Point mutations in a nanobody designed against ribonuclease P protein component 2

The starting design is a 118-residue nanobody (VHH) that has no reliably predicted position on its target, ribonuclease P protein component 2 from Thermoprotei. Every structure and outcome described here comes from computation, and none has been checked by experiment.

The target sequence, which may cover only one domain of the protein, is: MKKIKERKRYLIFKIVGNIEIDKKELDSKISAVIKRLYGIQGLVHSGYKLMVYNRHTKTGIIRCNHKDLDLVRSSLLFLPNVINSGDVNVITIKTSGTLSKAMKSLEKT

The starting nanobody is: QVQLVESGGGLVQAGGSLRLSCAASGSVSSIGTMGWYRQAPGKERELVAAIRISSGRTYYADSVKGRFTISRDNAKNTVYLQMNSLKPEDTAVYYCAAMLRYSLLLYWGQGTQVTVSS

Computed backbone of the complex, before any changes:
């Protein structure tokens, strides 16, 4: 008998570099990279959702299933390739098990 | 169009080292990021290491930090993966990947087998 232990993780990230992008466009770009790297099945199975993004601080929170953190982290590494901007980078600040803790971490950044 | 050719795979005892090479040809000036993925039988493909071509900035999966080093030789359009302190769980087919700048175009090599015996 197999128990489903699918838990969510919340990844706090920052975009470093000179770029202007809103939440809607960012979500579309991240989704496209996940789909390109891991297929539609990977995107759906990961539980990916862009929960929060502040366009002024360029920080945000991504939700995913706990076992798919590396899927999201790798996709964020490739994200600058599809952002029409100069040399930008995406940094993972930390992960947390609850949205509440992730929101508190985002306020400190 | 980009072609990627891996080399350097093989059989090695635990604790040993291997160096993988990935030579890129074709429209190489369009490559923004190159990396190494690996896939063991019955497991999903996972990113092991990657490097931004323009900046040299690197990423490593937690399972390989401190043991693997990715580097590049821009003159040869080649990236390397130096794999030290190899463990049996590093056994996999290793794939080179390159994503173009300003694009979702992703190119894969054919893969090279790495087998680490205990």

Residues are numbered sequentially along each chain, not by an antibody scheme. Each step makes a mutation in the parent sequence, meaning the best design up to that point, and is judged against it.

Step 1 makes L106F in CDR3, the binder's third recognition loop. Because the parent has no settled pose, no target contacts can be assigned to the leucine. The binder with L106F is predicted to roughly match the parent sequence, which is retained. The complex remains ill-defined, so the larger, aromatic side chain appears tolerated without supplying an anchor.

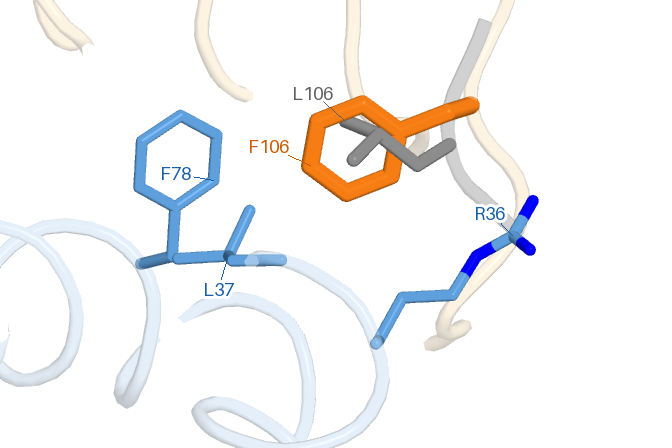
Binder mutation L106F, with the old side chain in gray, the new one in orange, and target residues R36, L37 and F78 in blue. Only one of the repeated predictions is pictured each time, with dashes for its possible hydrogen bonds; the text counts only contacts that most of the models share.

Step 2 introduces M99L, also in CDR3, at a methionine whose partners are likewise undetermined. The computed outcome for engagement of the target is a loss. No contacts can be read for the leucine either. Both residues are hydrophobic, so the difference may lie in shape, as branched leucine lacks the reach and flexibility of methionine.

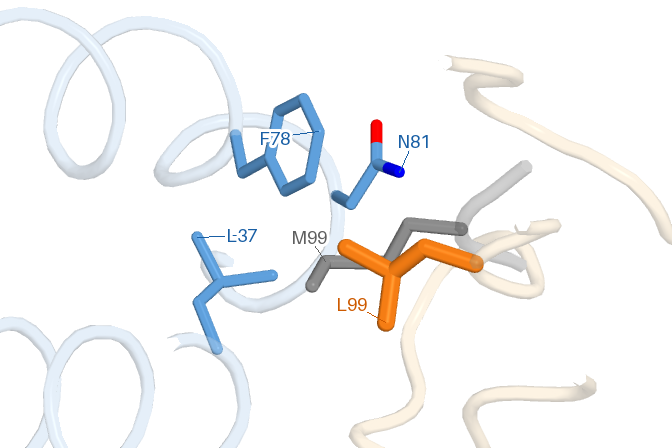
Binder mutation M99L, shown with target residues L37, F78 and N81.

Step 3 moves to CDR1 with G32E, replacing a glycine that has no established contact. Frankly, the modelled mutant looks like a setback. Its placement is still uncertain, and glutamate adds both bulk and negative charge, so this comparison cannot separate the two effects.

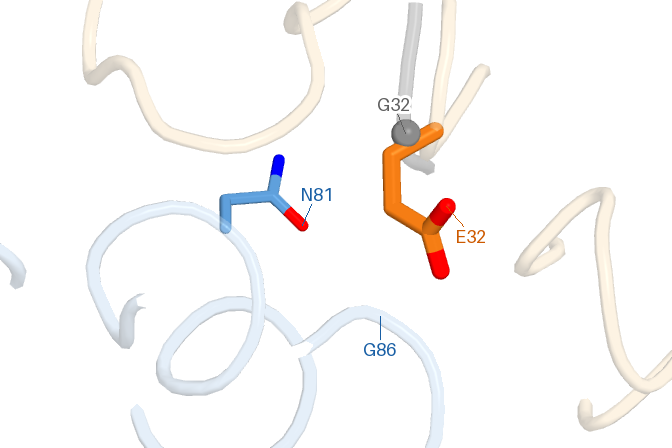
Binder mutation G32E, shown with target residues N81 and G86.

Step 4, G32L, puts a hydrophobic residue in place of the same glycine. The expected effect on affinity is detrimental. Again no dependable pose emerges, but a loss with uncharged leucine suggests that charge alone does not account for the glutamate result.

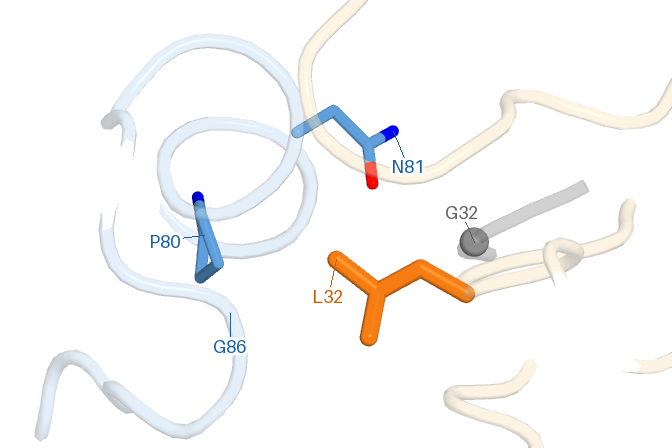
Binder mutation G32L, shown with target residues P80, N81 and G86.

Step 5, G32Y, exchanges that glycine for an aromatic residue bearing a hydroxyl group. With G32Y, the predicted association with the target seems to deteriorate. The tyrosine cannot be placed with confidence, so no particular contact explains the loss.

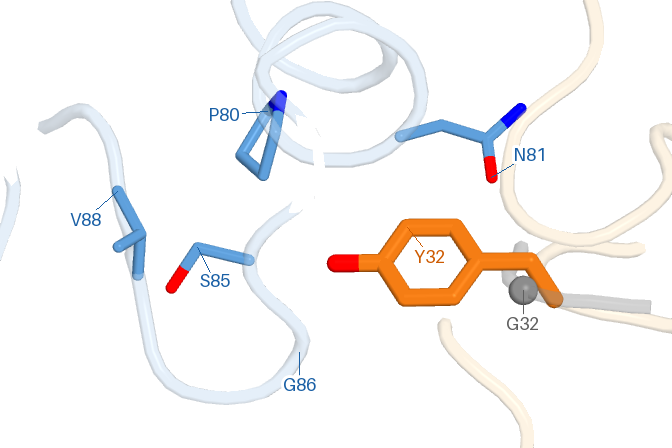
Binder mutation G32Y, shown with target residues P80, N81, S85, G86 and V88.

Step 6 makes R52M in CDR2, where the arginine has no defined partner in the parent. If R52M is engineered into this binder, the target is expected to find it an essentially unchanged partner. The methionine does rest against target P80, a reasonable pairing of nonpolar groups, but this brings no clear net advantage and the parent sequence keeps R52.

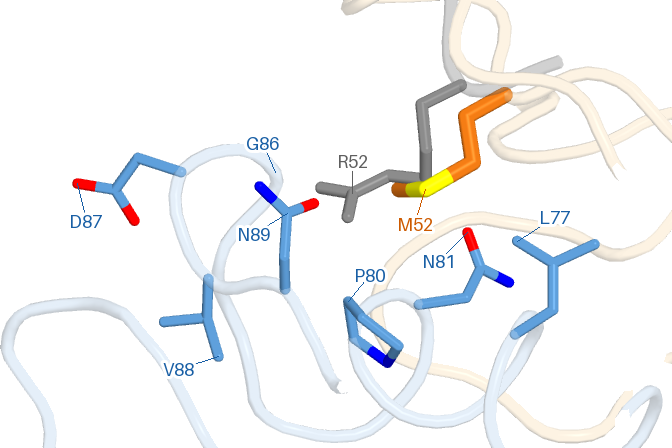
Binder mutation R52M, shown with target residues L77, P80, N81, G86, D87, V88 and N89.

Step 7, G32R, returns to the CDR1 glycine, whose surroundings are still unresolved. The binder with G32R is predicted to underperform the parent sequence, and it too lacks a settled pose. Acidic, aliphatic, aromatic and basic replacements have now all lost ground, which suggests that the cost comes from giving up glycine, whatever the chemistry of the replacement.

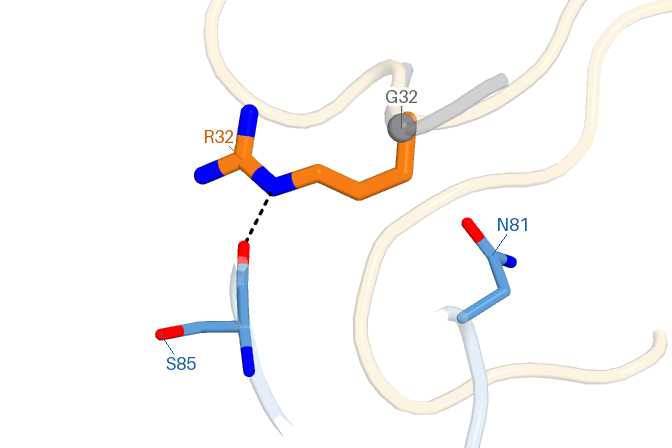
Binder mutation G32R, shown with target residues N81 and S85.

Step 8, R57D, reverses the charge of a CDR2 arginine with no assignable contacts. The computed outcome for engagement of the target is an improvement, and R57D enters the parent sequence. The binder now takes a defined position, with D57 hydrogen bonding to N89 on a target strand. A short carboxylate is well suited to accept a bond from asparagine, although removing a long, positively charged side chain may matter as much.

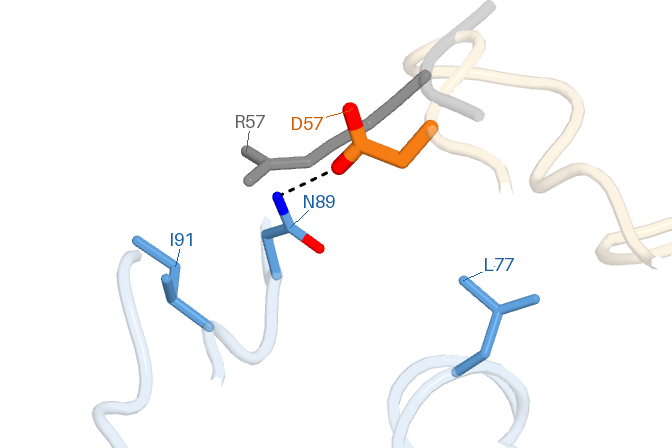
Binder mutation R57D, shown with target residues L77, N89 and I91.

Step 9 makes M99S in CDR3. In the new parent, the methionine lies against F78 and N81 in a helical part of the target. The modelled M99S mutant looks like a large step backward, and the binder can no longer be placed reliably. Small, polar serine probably cannot cover the phenylalanine ring. Taken with M99L, this suggests that the site favors a side chain that is long and flexible as well as nonpolar.

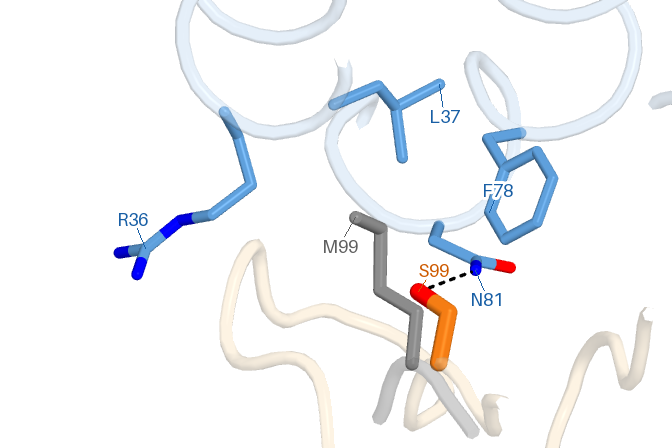
Binder mutation M99S, shown with target residues R36, L37, F78 and N81.

Step 10, D57N, converts the CDR2 aspartate that hydrogen bonds to target N89 into its neutral amide. Little or no effect on affinity is expected, and the parent sequence keeps D57. The asparagine only grazes target L77 and N89, while binder R52 gains a hydrogen bond to target N81. Negative charge at position 57 thus seems dispensable. Either the new bond compensates for the old one, or the earlier gain comes mainly from replacing arginine with something shorter.

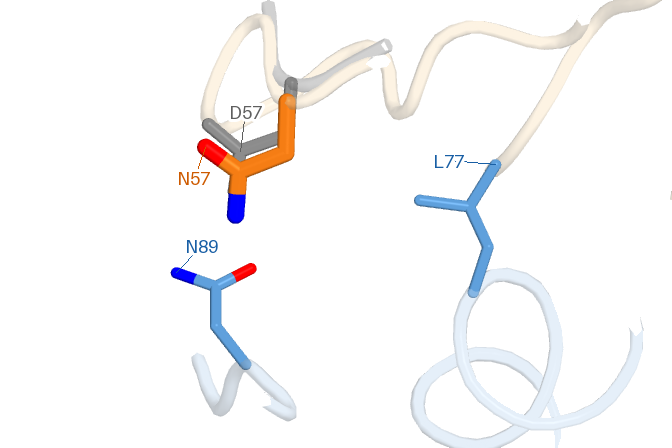
Binder mutation D57N, shown with target residues L77 and N89.

Step 11, G32A, adds a methyl group to the CDR1 glycine, which in this parent makes only glancing contact with target N81. With G32A, the predicted association seems to deteriorate sharply, and the defined pose disappears. Since even alanine is unfavorable, there may be no room for a side chain beside target N81, or the loop may need a backbone conformation that only glycine adopts easily. Either reading fits all the replacements tried here.

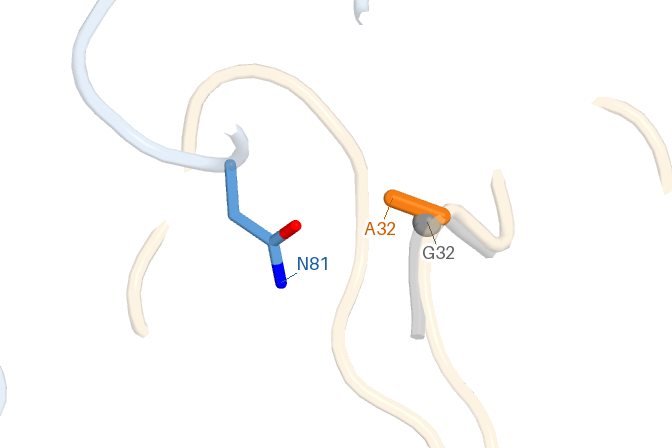
Binder mutation G32A, shown with target residue N81.

Step 12, Y59F, removes the hydroxyl from a CDR2 tyrosine that sits against R73 and S74 on a target helix. If Y59F is engineered into this binder, the target is predicted to find it a much tighter partner, and the mutation is carried forward. The phenylalanine keeps those contacts and also meets target D70. The hydroxyl may have obstructed a close fit, or been costly to strip of water, so that the bare ring settles better along the helix.

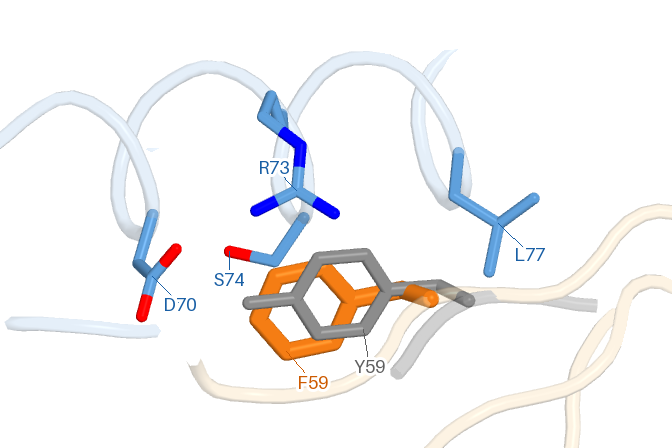
Binder mutation Y59F, shown with target residues D70, R73, S74 and L77.

Step 13 makes T33I in CDR1, where the threonine touches target F78 and hydrogen bonds to target N81. The binder with T33I is computed to underperform the parent sequence. Isoleucine preserves the F78 contact but has no hydroxyl, and the bond is lost. Elsewhere, binder L47 gains contact with target F78 and the backbone of binder L100 bonds to target N81. These gains do not make up the difference, which suggests that the polar group of threonine is worth more here than extra hydrophobic bulk.

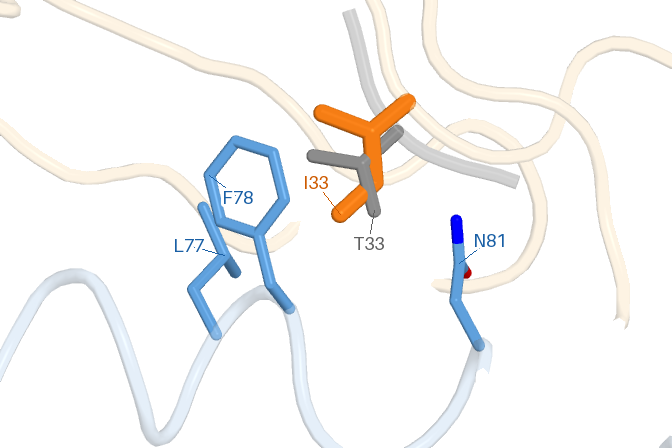
Binder mutation T33I, shown with target residues L77, F78 and N81.

Step 14, F59R, puts a positive charge in place of the CDR2 ring that rests on target D70, R73 and S74. The predicted outcome for engagement of the target is a large loss, with no trustworthy pose remaining. Arginine could in principle pair with target D70, but it would also lie near the positive R73 and would forfeit the packing of the ring. With Y59F, this points to a preference for a nonpolar ring despite the polar surroundings.

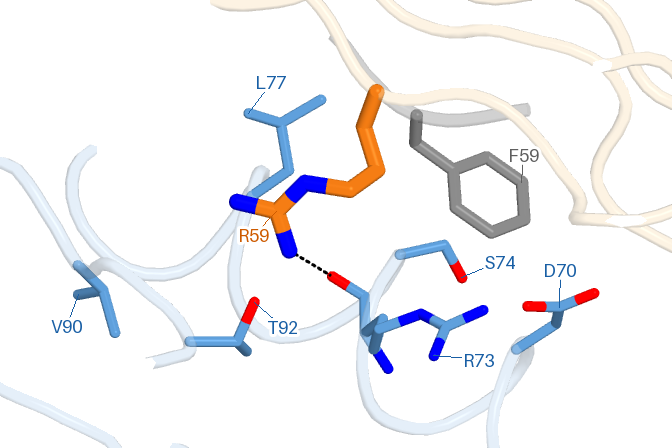
Binder mutation F59R, shown with target residues D70, R73, S74, L77, V90 and T92.

Step 15 makes L106S in CDR3, where the leucine now leans on R36 in a target helix. In the model, the L106S mutant looks like a major setback, and its position on the target becomes uncertain. Leucine may cover the aliphatic part of the arginine or support the shape of CDR3, and serine would do neither well. The neutral result for phenylalanine, though obtained in the starting design, also fits a need for hydrophobic bulk.

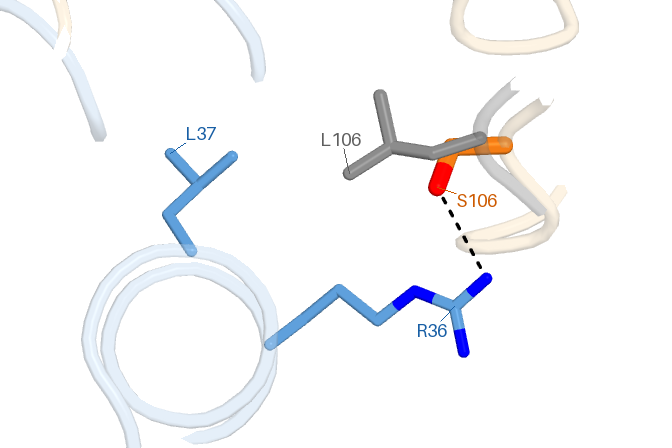
Binder mutation L106S, shown with target residues R36 and L37.

Step 16, Y102G, removes the side chain of a CDR3 tyrosine that contacts target N84 and forms a backbone-to-backbone hydrogen bond with target N81. The expected effect on affinity is beneficial, and Y102G joins the parent sequence. Glycine keeps the backbone bond but gives up the N84 contact. Also lost are the backbone bond from binder Y60 to target R73, the backbone-to-backbone bond from binder S103 to target N81, and the packing of binder L106 against target R36. The contacts therefore do not explain the gain, though glycine may relieve strain in the loop.

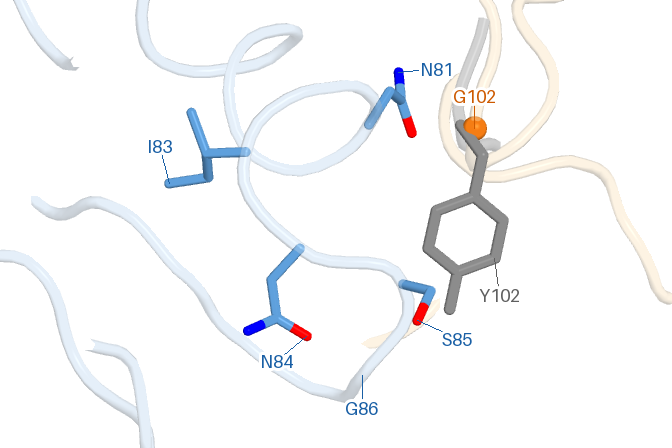
Binder mutation Y102G, shown with target residues N81, I83, N84, S85 and G86.

The best design overall carries R57D, Y59F and Y102G. It is predicted to engage the target far better than the starting nanobody, and its interface is modelled with confidence.

Its sequence is: QVQLVESGGGLVQAGGSLRLSCAASGSVSSIGTMGWYRQAPGKERELVAAIRISSGDTFYADSVKGRFTISRDNAKNTVYLQMNSLKPEDTAVYYCAAMLRGSLLLYWGQGTQVTVSS

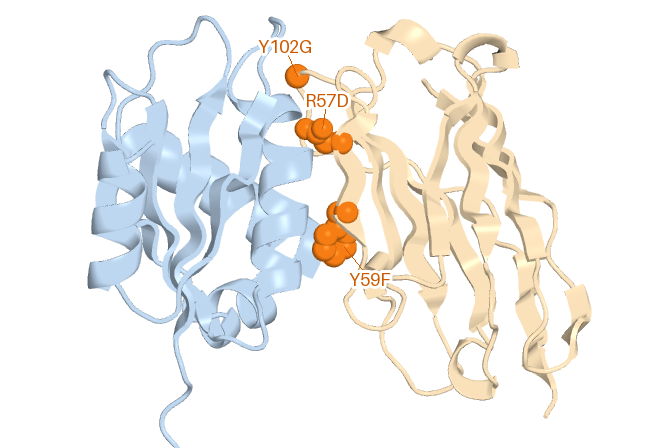
The whole final complex, with the target in pale blue, the binder in pale orange, and the side chains that differ from the start as orange spheres.

The predictions favor a binder that covers the target's helical patch at L77, F78 and P80 while offering hydrogen bonds to N81. Binder T33, A50 and M99 gather around target F78, binder R52 lies against target L77 and P80, and binder T33, R52 and the G102 backbone bond to target N81. Beyond this center, binder F59 covers target D70, R73 and S74, and binder D57 bonds to target N89. Binder L104 contacts target A32, V33 and V82 and makes a backbone bond to target R36, although neither L104 nor A50 is probed by mutation. Also untested are the like charges of binder framework D62 near target D70 and binder K65 near target R73.

In the binder, the favored side chains are a nonpolar aromatic ring at 59, flexible methionine at 99, hydroxyl-bearing threonine at 33, and a short polar residue, aspartate or asparagine, at 57. Position 52 accepts arginine or methionine in the starting design. Position 106 favors a sizable hydrophobic residue, even though its target contact is absent from the final model. Glycine is preferred to tyrosine at 102 and to every alternative tried at 32. The predictions argue against adding a side chain at 32, placing arginine at 57 or 59, using isoleucine at 33 or leucine at 99, and shrinking 99 or 106 to serine.